The target was the DED domain-containing protein from Didymodactylos carnosus.

Target sequence: MANINFKLRALLLDIENQLSDSNITDLCFLLGDDVPRRVLDACKKDQSMREVWETLFSCRKITPDNVTYLIERFEQINRMDLAARLRQFCHIPFSSTVSTVPTRTPSSPARATTTNELFYQRNPPNSS

Starting antibody, variable domains VH and VL: VH: EVKLQESGPSLVKPSQTLSLTCSVTGDSVASGDWSWIRQFPGNRLEYMGFVFYDILNFYNPSLKSRISITRDTSKNQYYLDLNSVTTEDTAVYYCANDDDNYWGQGTTVTVSS VL: DIELTQSPATLSVTPGNSVSISCRASQSATDSDGDENLFWYQQKSHESPRLLIKYASELVSGIPSRFSGSGSGTDFTLSINSVETEDLAVYFCQQNGINSVTFGGGTKLEIK

Predicted complex (target, then binder):
């Protein structure tokens, strides 16, 4: 039903509803090197991050396995609460033995965590 | 083996709140992805929403103003509340674990005067 | 929201023959990773739905190999090669969009 890619998108929409107008303006400033100006201008005008999120997905700045790019930006605008939600999302394990999520193209490096943020392994769900 | 079982009233009057319980065994509702889906007469399926760990609730936009999904980790249950029901809400209601596609057996709810 | 249109609504087949069920999306079901977010379910009478096919073409473990999926973008097909009497069911496609999960209207497979 809802896969991990959908869950990340749904989380970003929910986070967007918790952003103030000043949060959006500050994020657009921090994203200026990675998101086209036309997209950022529309974001500020419409107070909607949706095209920004899609841009970040398309250029692989964010993936279900790695949202560190966003975590850092939320920390920079003092939204530690939102950074923590994203950090928690990345620590949710998907079972590698029963995972059916397609492998991504190698154009986005697989992220091993370079800090103490690790994928937590869970036992695969079983029929017992 | 994860097992899910729906429970609640089979008859609800219009304008009331429909409240259903999903009882889960074999996994914890505190972790994972726990959803509600309904099936109308004539087979049409509608995804209603989910709770995902303690970080995300998602609701179908068509239901957003009326739906709430909550859980009680001490009872290992999660719940559907659908406010202001009409006869259009008559359906079979399923709870499901989205991670491994486990479904309950479904419970029929009729909304009628 | 992405609307899914299944055709035909009802399909009758003699055991041993093959069938195809169509699912068309109002918008592309391809995500930014290139994955087809289209899924197929089987629902037998008095049962809950069962997942058959993931990501348009990936067969779920334990599902018979006579089931297969194909397609991309907006046009998807579930194929059942050499239909068996146990395949009597309603079949649904399902997609994941940015802010929606939607199902097709279903295709009833009847056995002659």
């Amino acid at each position: 039903m809802a896969n991990i890619n959908f869950k990340l998108r749904a989380l970003l929409l929910d986070i967007e509803n918790q952003l103030s107008d000043s949060n959006i303006t500050d994020l657009c400033f921090l994203l200026g090197d990675d998101v086209p100006r036309r997209v950022l201008d529309a974001c500020k005008k419409d107070q909607s991050m949706r095209e920004v999120w899609e841009t970040l997905f398309s250029c692989r700045k964010i993936t279900p396995d790695n949202v560190t790019y966003l975590i850092e930006r939320f920390e920079q605008i003092n939204r530690m609460d939102l950074a923590a939600r994203l950090r928690q999302f990345c620590h949710i394990p998907f079972s590698s033995t029963v995972s059916t999520v397609p492998t991504r193209t190698p154009s986005s490096p697989a992220r091993a965590t370079t800090t103490n943020e690790l994928f937590y392994q869970r036992n695969p769900p079983n029929s017992s | 083996e994860v097992k899910l079982q729906e429970s609640g009233p089979s008859l609800v009057k219009p304008s009331q709140t429909l409240s259903l319980t999903c009882s889960v065994t074999g996994d914890s509702v505190a972790s994972g992805d726990w959803s509600w889906i309904r099936q109308f007469p004539g087979n049409r399926l509608e995804y209603m929403g989910f709770v995902f760990y303690d970080i995300l609730n998602f609701y179908n936009p068509s239901l957003k103003s009326r739906i709430s999904i909550t859980r009680d980790t001490s009872k290992n249950q999660y719940y559907l509340d659908l406010n202001s029901v009409t006869t259009e809400d008559t359906a079979v209601y399923y709870c499901a674990n989205d991670d491994d596609n486990y479904w309950g057996q479904g419970t029929t709810v009729t909304v009628s005067s | 929201d992405i609307e899914l249109t299944q055709s035909p609504a009802t399909l009758s087949v003699t055991p041993g023959n093959s069938v195809s069920i169509s699912c068309r999306a109002s918008q592309s079901a391809t995500d930014s990773d290139g994955d087809e977010n289209l899924f197929w379910y089987q629902q037998k009478s008095h049962e809950s739905p069962r997942l058959l096919i993931k990501y348009a073409s990936e067969l779920v473990s334990g599902i018979p190999s006579r089931f297969s999926g194909s397609g991309s973008g907006t046009d998807f097909t579930l194929s059942i090669n050499s239909v068996e009497t146990e395949d009597l069911a309603v079949y649904f496609c399902q997609q994941n969009g940015i802010n929606s999960v939607t199902f097709g209207g279903g295709t009833k497979l009847e056995i002659k």

Every structure and every binding effect below was computed, not measured, and however plausible, remains a prediction. Residues were numbered sequentially along each chain, and "the template" meant the best-ranked design so far, on which each step was built.

Step 1 combined VH S31N + VL I98S. In the template, VH Ser31, in the first heavy-chain loop, had no steady contact with the target, while VL Ile98, in the third light-chain loop, lay against the target's Arg9. The pair scored level with the template, which was kept. Neither Asn31 nor Ser98 held a steady contact, and VL Gln94 lost its packing against Met1 as the pose shifted. Serine is smaller than isoleucine and probably could not reach Arg9, a contact that seemed to matter little.

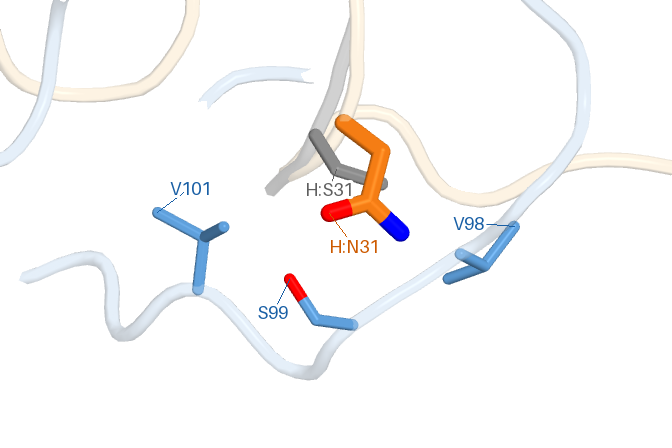
Close-up of VH S31N, with the old side chain gray, the new one orange and target residues Val98, Ser99 and Val101 blue; the old binder is laid onto the new pose. Dashes in these pictures mark polar contacts in a single prediction; only those that persist from model to model count as bonds in the text.

Step 2 combined VH L56V + VH D98M. Leu56, in the second heavy-chain loop, nestled against Lys7, Ala10 and Leu11 of the target, and Asp98, in the third loop, rested on Met1. The pair scored below the template, which stayed in place. Val56 kept Ala10 and Leu11 but lost Lys7, and Met98 still touched Met1. Around them, VH Ile37, Tyr47 and Trp103 all let go of Met1, while VH Ile55 gained Leu11 and VL Phe39 gained Met1. Valine's shorter side chain may have filled the helix surface less well, though the two substitutions were not separated.

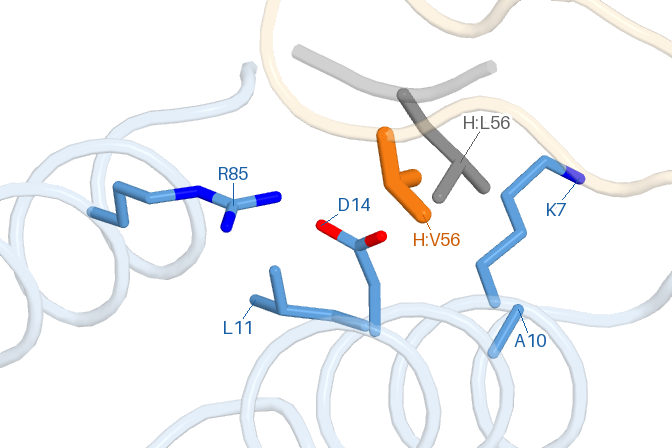
Close-up of VH L56V, with target residues Lys7, Ala10, Leu11, Asp14 and Arg85.

Step 3 combined VH D33F + VH F52L. Asp33, in the first loop, formed a salt bridge with the target's Lys7. Phe52, in the second, covered Lys7, Phe89 and Ile92. This variant scored below the template and was not carried forward. The model gave no reliable placement for it, so new contacts could not be read. Phenylalanine at 33 could not have kept the charge pairing with Lys7, which may have contributed, but the share of each substitution was unknown.

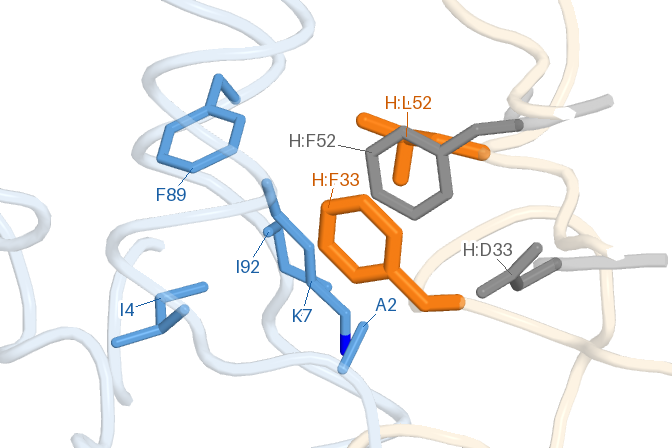
Close-up of VH D33F and F52L, with target residues Ala2, Ile4, Lys7, Phe89 and Ile92.

Step 4 combined VH F50L + VH F52Y. Phe50, also in the second loop, sat on Ala2 and Phe6 of the target, and Phe52 had the contacts described above. The score came out about equal to the template's, and the template stood. Leu50 kept only a marginal touch on Ala2, whereas Tyr52 held Lys7, Phe89 and Ile92. VH Asp98 gained hydrogen bonds with the backbone of Met1 and Ala2. Tyrosine kept the aromatic ring at 52, which probably explains why that patch survived.

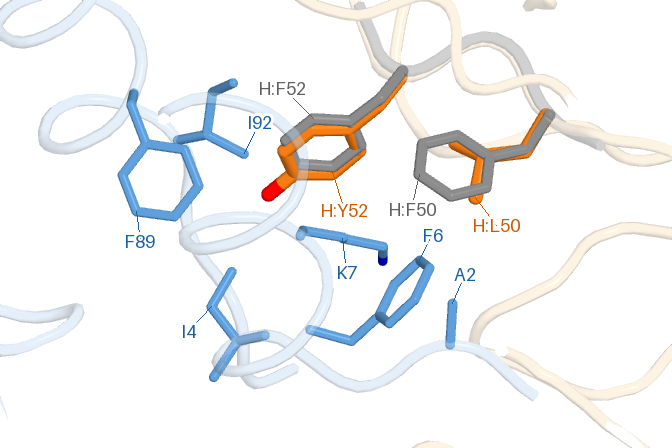
Close-up of VH F52Y and F50L, with target residues Ala2, Ile4, Phe6, Lys7, Phe89 and Ile92.

Step 5 combined VH S31T + VH F52N. Ser31 still had no steady partner, and Phe52 still covered Lys7, Phe89 and Ile92. The pair scored far below the template and was dropped. Its predicted pose was too uncertain to assign contacts. Asparagine is smaller and polar, so it was probably a poor replacement for Phe52 beside Phe89 and Ile92, although S31T was not tested apart from it.

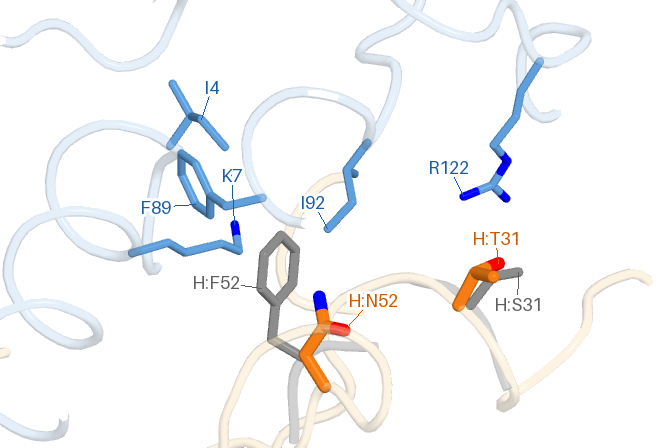
Close-up of VH S31T and F52N, laid onto the earlier design's pose, with target residues Ile4, Lys7, Phe89, Ile92 and Arg122.

Step 6 combined VH G32P + VL N99Q. Gly32, in the first heavy-chain loop, made no steady contact, and Asn99, in the third light-chain loop, only grazed the target's Phe6 and Leu13. The result scored below the template, which was retained. Pro32 remained without a partner and Gln99 just brushed Phe6, while VH Ile55 gained packing against Arg85. These contacts did not explain the drop.

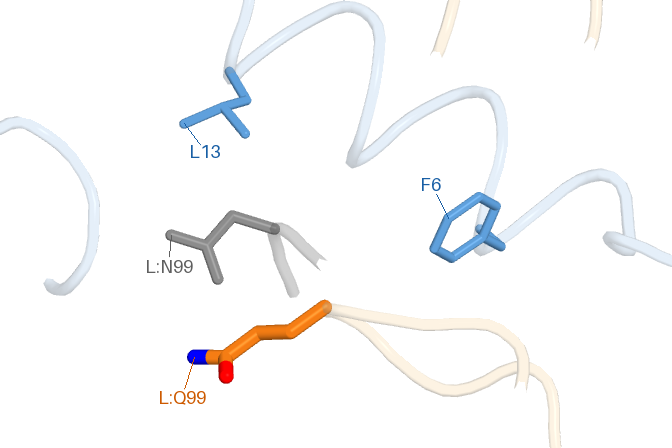
Close-up of VL N99Q, with target residues Phe6 and Leu13.

Step 7 combined VH L56D + VL G97K. Leu56 lay on Lys7, Ala10 and Leu11 of the target; Gly97, in the third light-chain loop, had only a glancing contact with Phe6. The pair scored far below the template, which was left unchanged. No dependable pose emerged, so any new contacts stayed unknown. A charged aspartate probably suited the greasy surface of Ala10 and Leu11 badly, but the lysine at 97 may have shared the blame.

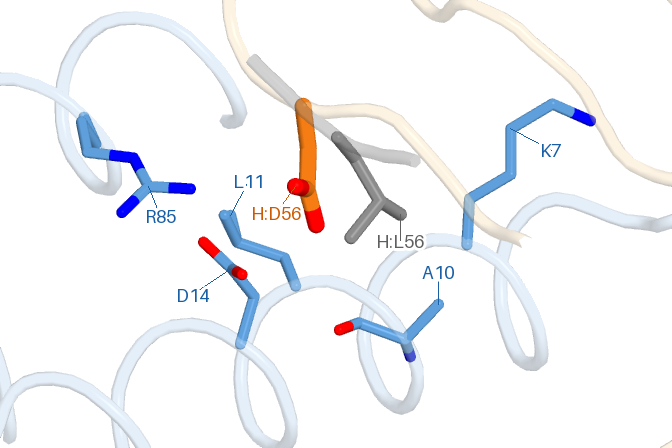
Close-up of VH L56D, with target residues Lys7, Ala10, Leu11, Asp14 and Arg85.

Step 8 combined VH D33S + VL D33Q. VH Asp33 paired with the target's Lys7, and VL Asp33, in the first light-chain loop, formed a salt bridge with Arg60. The double substitution scored above the template and became the new one. VH Ser33 still touched Lys7, now through a hydrogen bond, and VL Gln33 lay against Phe57. Nearby in VL, Asp31 gained a salt bridge with Arg9, Ser32 a hydrogen bond with Glu54, and Asp35 one with Asn5. The new polar network probably outweighed the two lost charge pairs, though the pair left each substitution's share open.

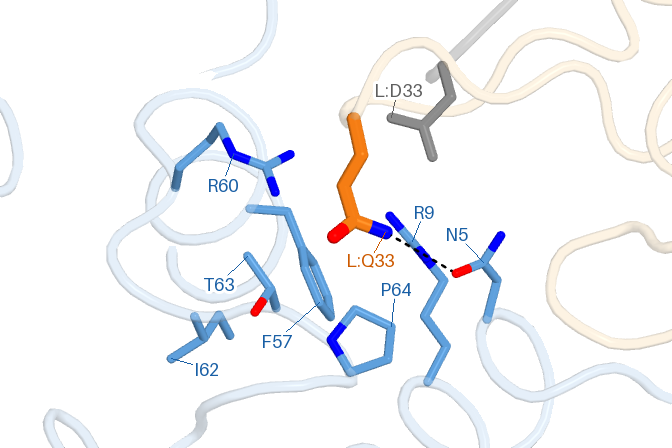
Close-up of VL D33Q, with target residues Asn5, Arg9, Phe57, Arg60, Ile62, Thr63 and Pro64.

Step 9 combined VL I98G + VL N99Y. In the new template, Ile98 made only slight contact with Phe6, Leu13 and Arg50 of the target, and Asn99 with Phe6 and Leu13. This pair also scored above the template and replaced it. Gly98 skimmed Phe6 and Arg9, while Tyr99 spread over Arg9, Leu13, Arg50 and Glu54 and hydrogen-bonded to Glu54. VL Gln33 gained a hydrogen bond with Arg9; lost were the VH Ser33 hydrogen bond to Lys7, the VL Asp31 salt bridge to Arg9 and the VL Phe39 contact with Asn3. Tyrosine's size and hydroxyl group likely helped, with glycine's role unresolved.

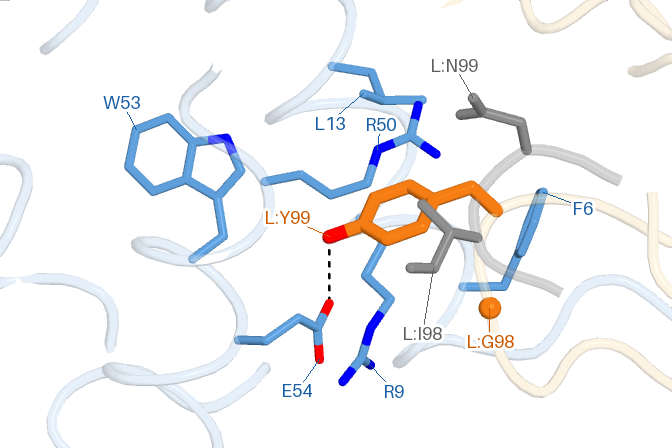
Close-up of VL N99Y and I98G, with the old binder laid onto the new pose and target residues Phe6, Arg9, Leu13, Arg50, Trp53 and Glu54.

Step 10 combined VH F52L + VL N96T. Phe52 covered Lys7, Phe89 and Ile92 of the target, and Asn96, in the third light-chain loop, hydrogen-bonded to the backbone of Met1 and leaned on Phe6. The pair scored above the template and was carried forward. Leu52 kept Phe89 and Ile92 but not Lys7; Thr96 hydrogen-bonded to Asn3 and touched Asn3 and Phe6. VH Asp98 gained contact with Ala2, including a hydrogen bond to its backbone, and VL Gln33 exchanged Arg9 for Asn5. VH Asp54 lost its hydrogen bond to Gln88, and VL Phe103 its contact with Met1. Leucine was probably greasy enough for Phe89 and Ile92, but the gain belonged to the pair.

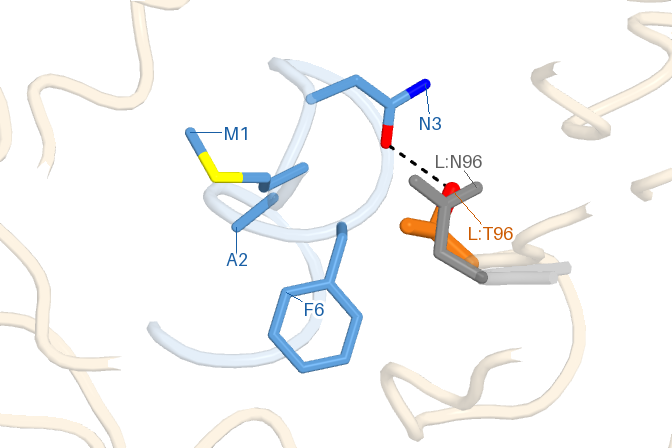
Close-up of VL N96T, with target residues Met1, Ala2, Asn3 and Phe6.

Step 11 combined VH L52F + VH L56Y. Leu52 sat on the target's Phe89 and Ile92, and Leu56 on Ala10, Leu11 and Asp14. The score matched the template's closely, so nothing was carried forward. Phe52 regained Lys7 alongside Phe89 and Ile92. Tyr56 kept Ala10 and Leu11 and hydrogen-bonded to the backbone of Lys7. VH Ser33 also gained a hydrogen bond to Lys7, but Ile55 lost Phe89, Asp98 its hydrogen bond to Ala2, and Asp99 its salt bridge with Lys7. The gains and losses plausibly cancelled.

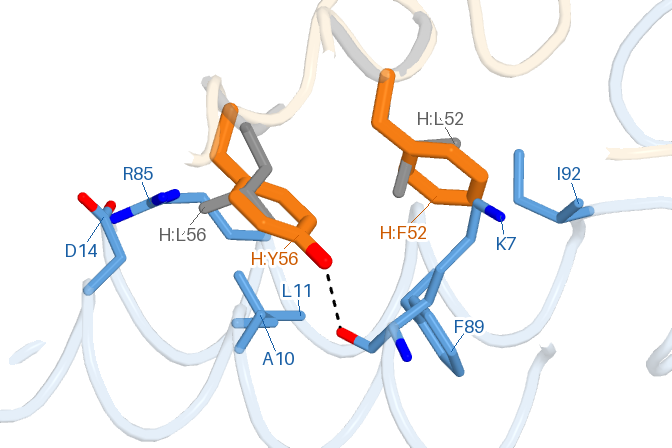
Close-up of VH L56Y and L52F, with the old binder laid onto the new pose and target residues Lys7, Ala10, Leu11, Asp14, Arg85, Phe89 and Ile92.

Step 12 combined VH F58W + VL T96P. Phe58, at the edge of the second heavy-chain loop, rested on the target's Phe6, and Thr96 engaged Asn3 and Phe6. The variant scored far below the template, which remained. Trp58 reached both Phe6 and Ala10. Pro96 kept Asn3, with a backbone-to-backbone hydrogen bond, but lost Phe6. VH Ser33 gained a hydrogen bond to Lys7, while Phe50 and Asp98 both lost Ala2. Proline has no side-chain hydroxyl to replace threonine's, which may have hurt, but the bulkier tryptophan could equally have been responsible.

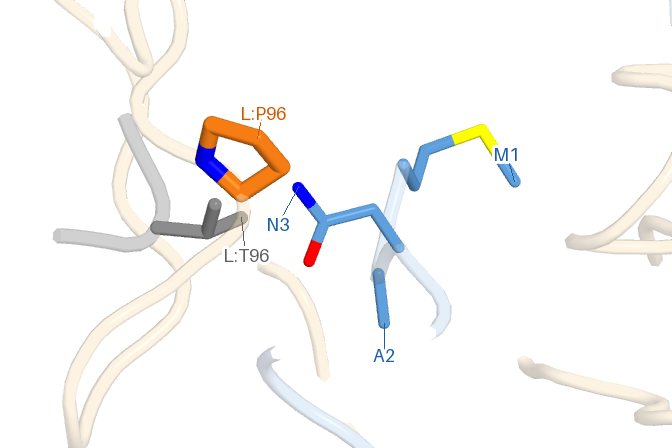
Close-up of VL T96P, with the old binder laid onto the new pose and target residues Met1, Ala2 and Asn3.

Step 13 combined VH Y53W + VH D100V. Tyr53, in the second loop, touched Gln88 and Ile92 of the target, and Asp100, in the third, came only slightly near Ser95. The pair scored level with the template, which was kept. Trp53 held Gln88 and Ile92 and added Pro93; Val100 made a faint contact with Ser96. VH Ile37 lost Met1. Tryptophan's larger ring probably accounted for the added reach, without a predicted benefit overall.

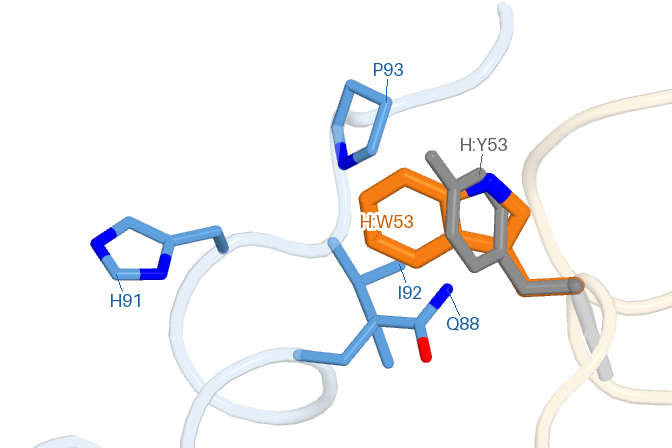
Close-up of VH Y53W, with target residues Gln88, His91, Ile92 and Pro93.

Step 14 combined VH Y53I + VL N37H. Tyr53 again touched Gln88 and Ile92, while Asn37, in the first light-chain loop, hydrogen-bonded to the target's Asn3 and Asn5. The score was again about the same as the template's, and the template did not change. Ile53 kept only Ile92, and His37 kept the hydrogen bond to Asn3 but merely touched Asn5. VH Asp54 gained a hydrogen bond to Gln88, and VL Gln33 gained them to Arg60 and the backbone of Phe57. In exchange, Gln33 and Asp31 lost Asn5, and Ser32 lost Glu54. This reshuffling of polar contacts may explain the even score.

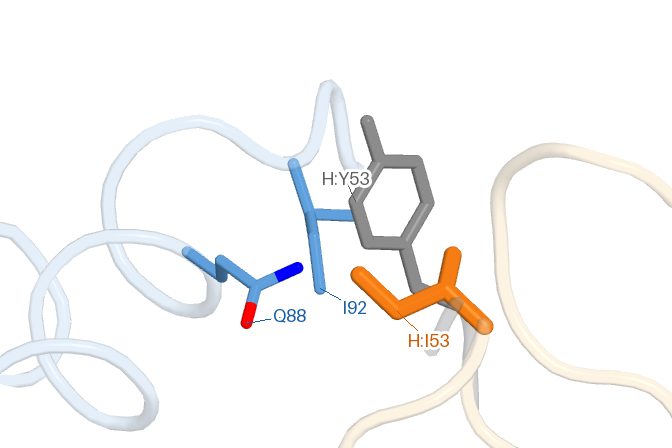
Close-up of VH Y53I, with the old binder laid onto the new pose and target residues Gln88 and Ile92.

The best design overall was the template set in step 10, carrying VH D33S and F52L with VL D33Q, N96T, I98G and N99Y. It was predicted to rank far above the starting antibody.

Final design: VH: EVKLQESGPSLVKPSQTLSLTCSVTGDSVASGSWSWIRQFPGNRLEYMGFVLYDILNFYNPSLKSRISITRDTSKNQYYLDLNSVTTEDTAVYYCANDDDNYWGQGTTVTVSS VL: DIELTQSPATLSVTPGNSVSISCRASQSATDSQGDENLFWYQQKSHESPRLLIKYASELVSGIPSRFSGSGSGTDFTLSINSVETEDLAVYFCQQTGGYSVTFGGGTKLEIK

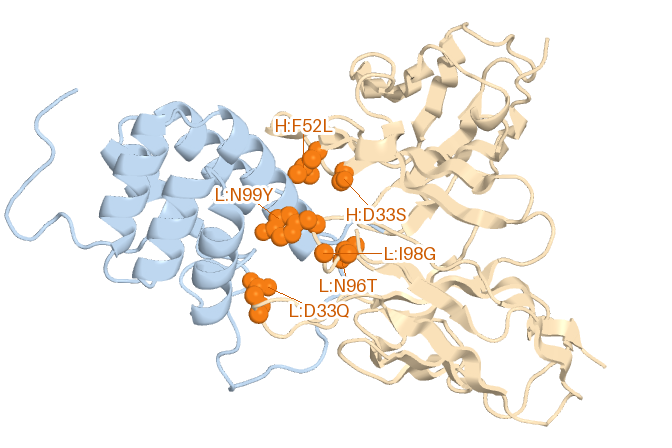
The whole final complex, target pale blue and binder pale orange, with the side chains that differ from the start as orange spheres.

Taken together, the predictions favored a greasy heavy-chain surface bordered by polar light-chain contacts. VH 52 faced Phe89 and Ile92, where leucine, phenylalanine and tyrosine all appeared in designs that held up; asparagine appeared only in a pair that fell far behind. VH 56 faced Ala10 and Leu11, where leucine or tyrosine served, while the pairs carrying valine or, more severely, aspartate lost ground. VH 53 tolerated tyrosine, tryptophan or isoleucine beside Ile92.

On the light chain, a tyrosine at 99 was favored for reaching Arg9, Arg50 and Glu54, and a small hydroxyl-bearing threonine at 96 for Asn3 and Phe6. Polar residues at 31 to 37 suited Asn3, Asn5, Arg9 and Glu54. Near Lys7, serine at VH 33 was favored, with VH Asp99 supplying the opposite charge; phenylalanine at 33 came only in a losing pair. The target's Met1 and Ala2 were held by several residues at once, including VH Phe50, Tyr47 and Asp98, so disturbing that cluster seemed risky.

The predictions advised against charge at VH 56, a small polar residue at VH 52, and the combination of tryptophan at VH 58 with proline at VL 96. Because every step paired two substitutions, these cautions apply to individual positions only tentatively.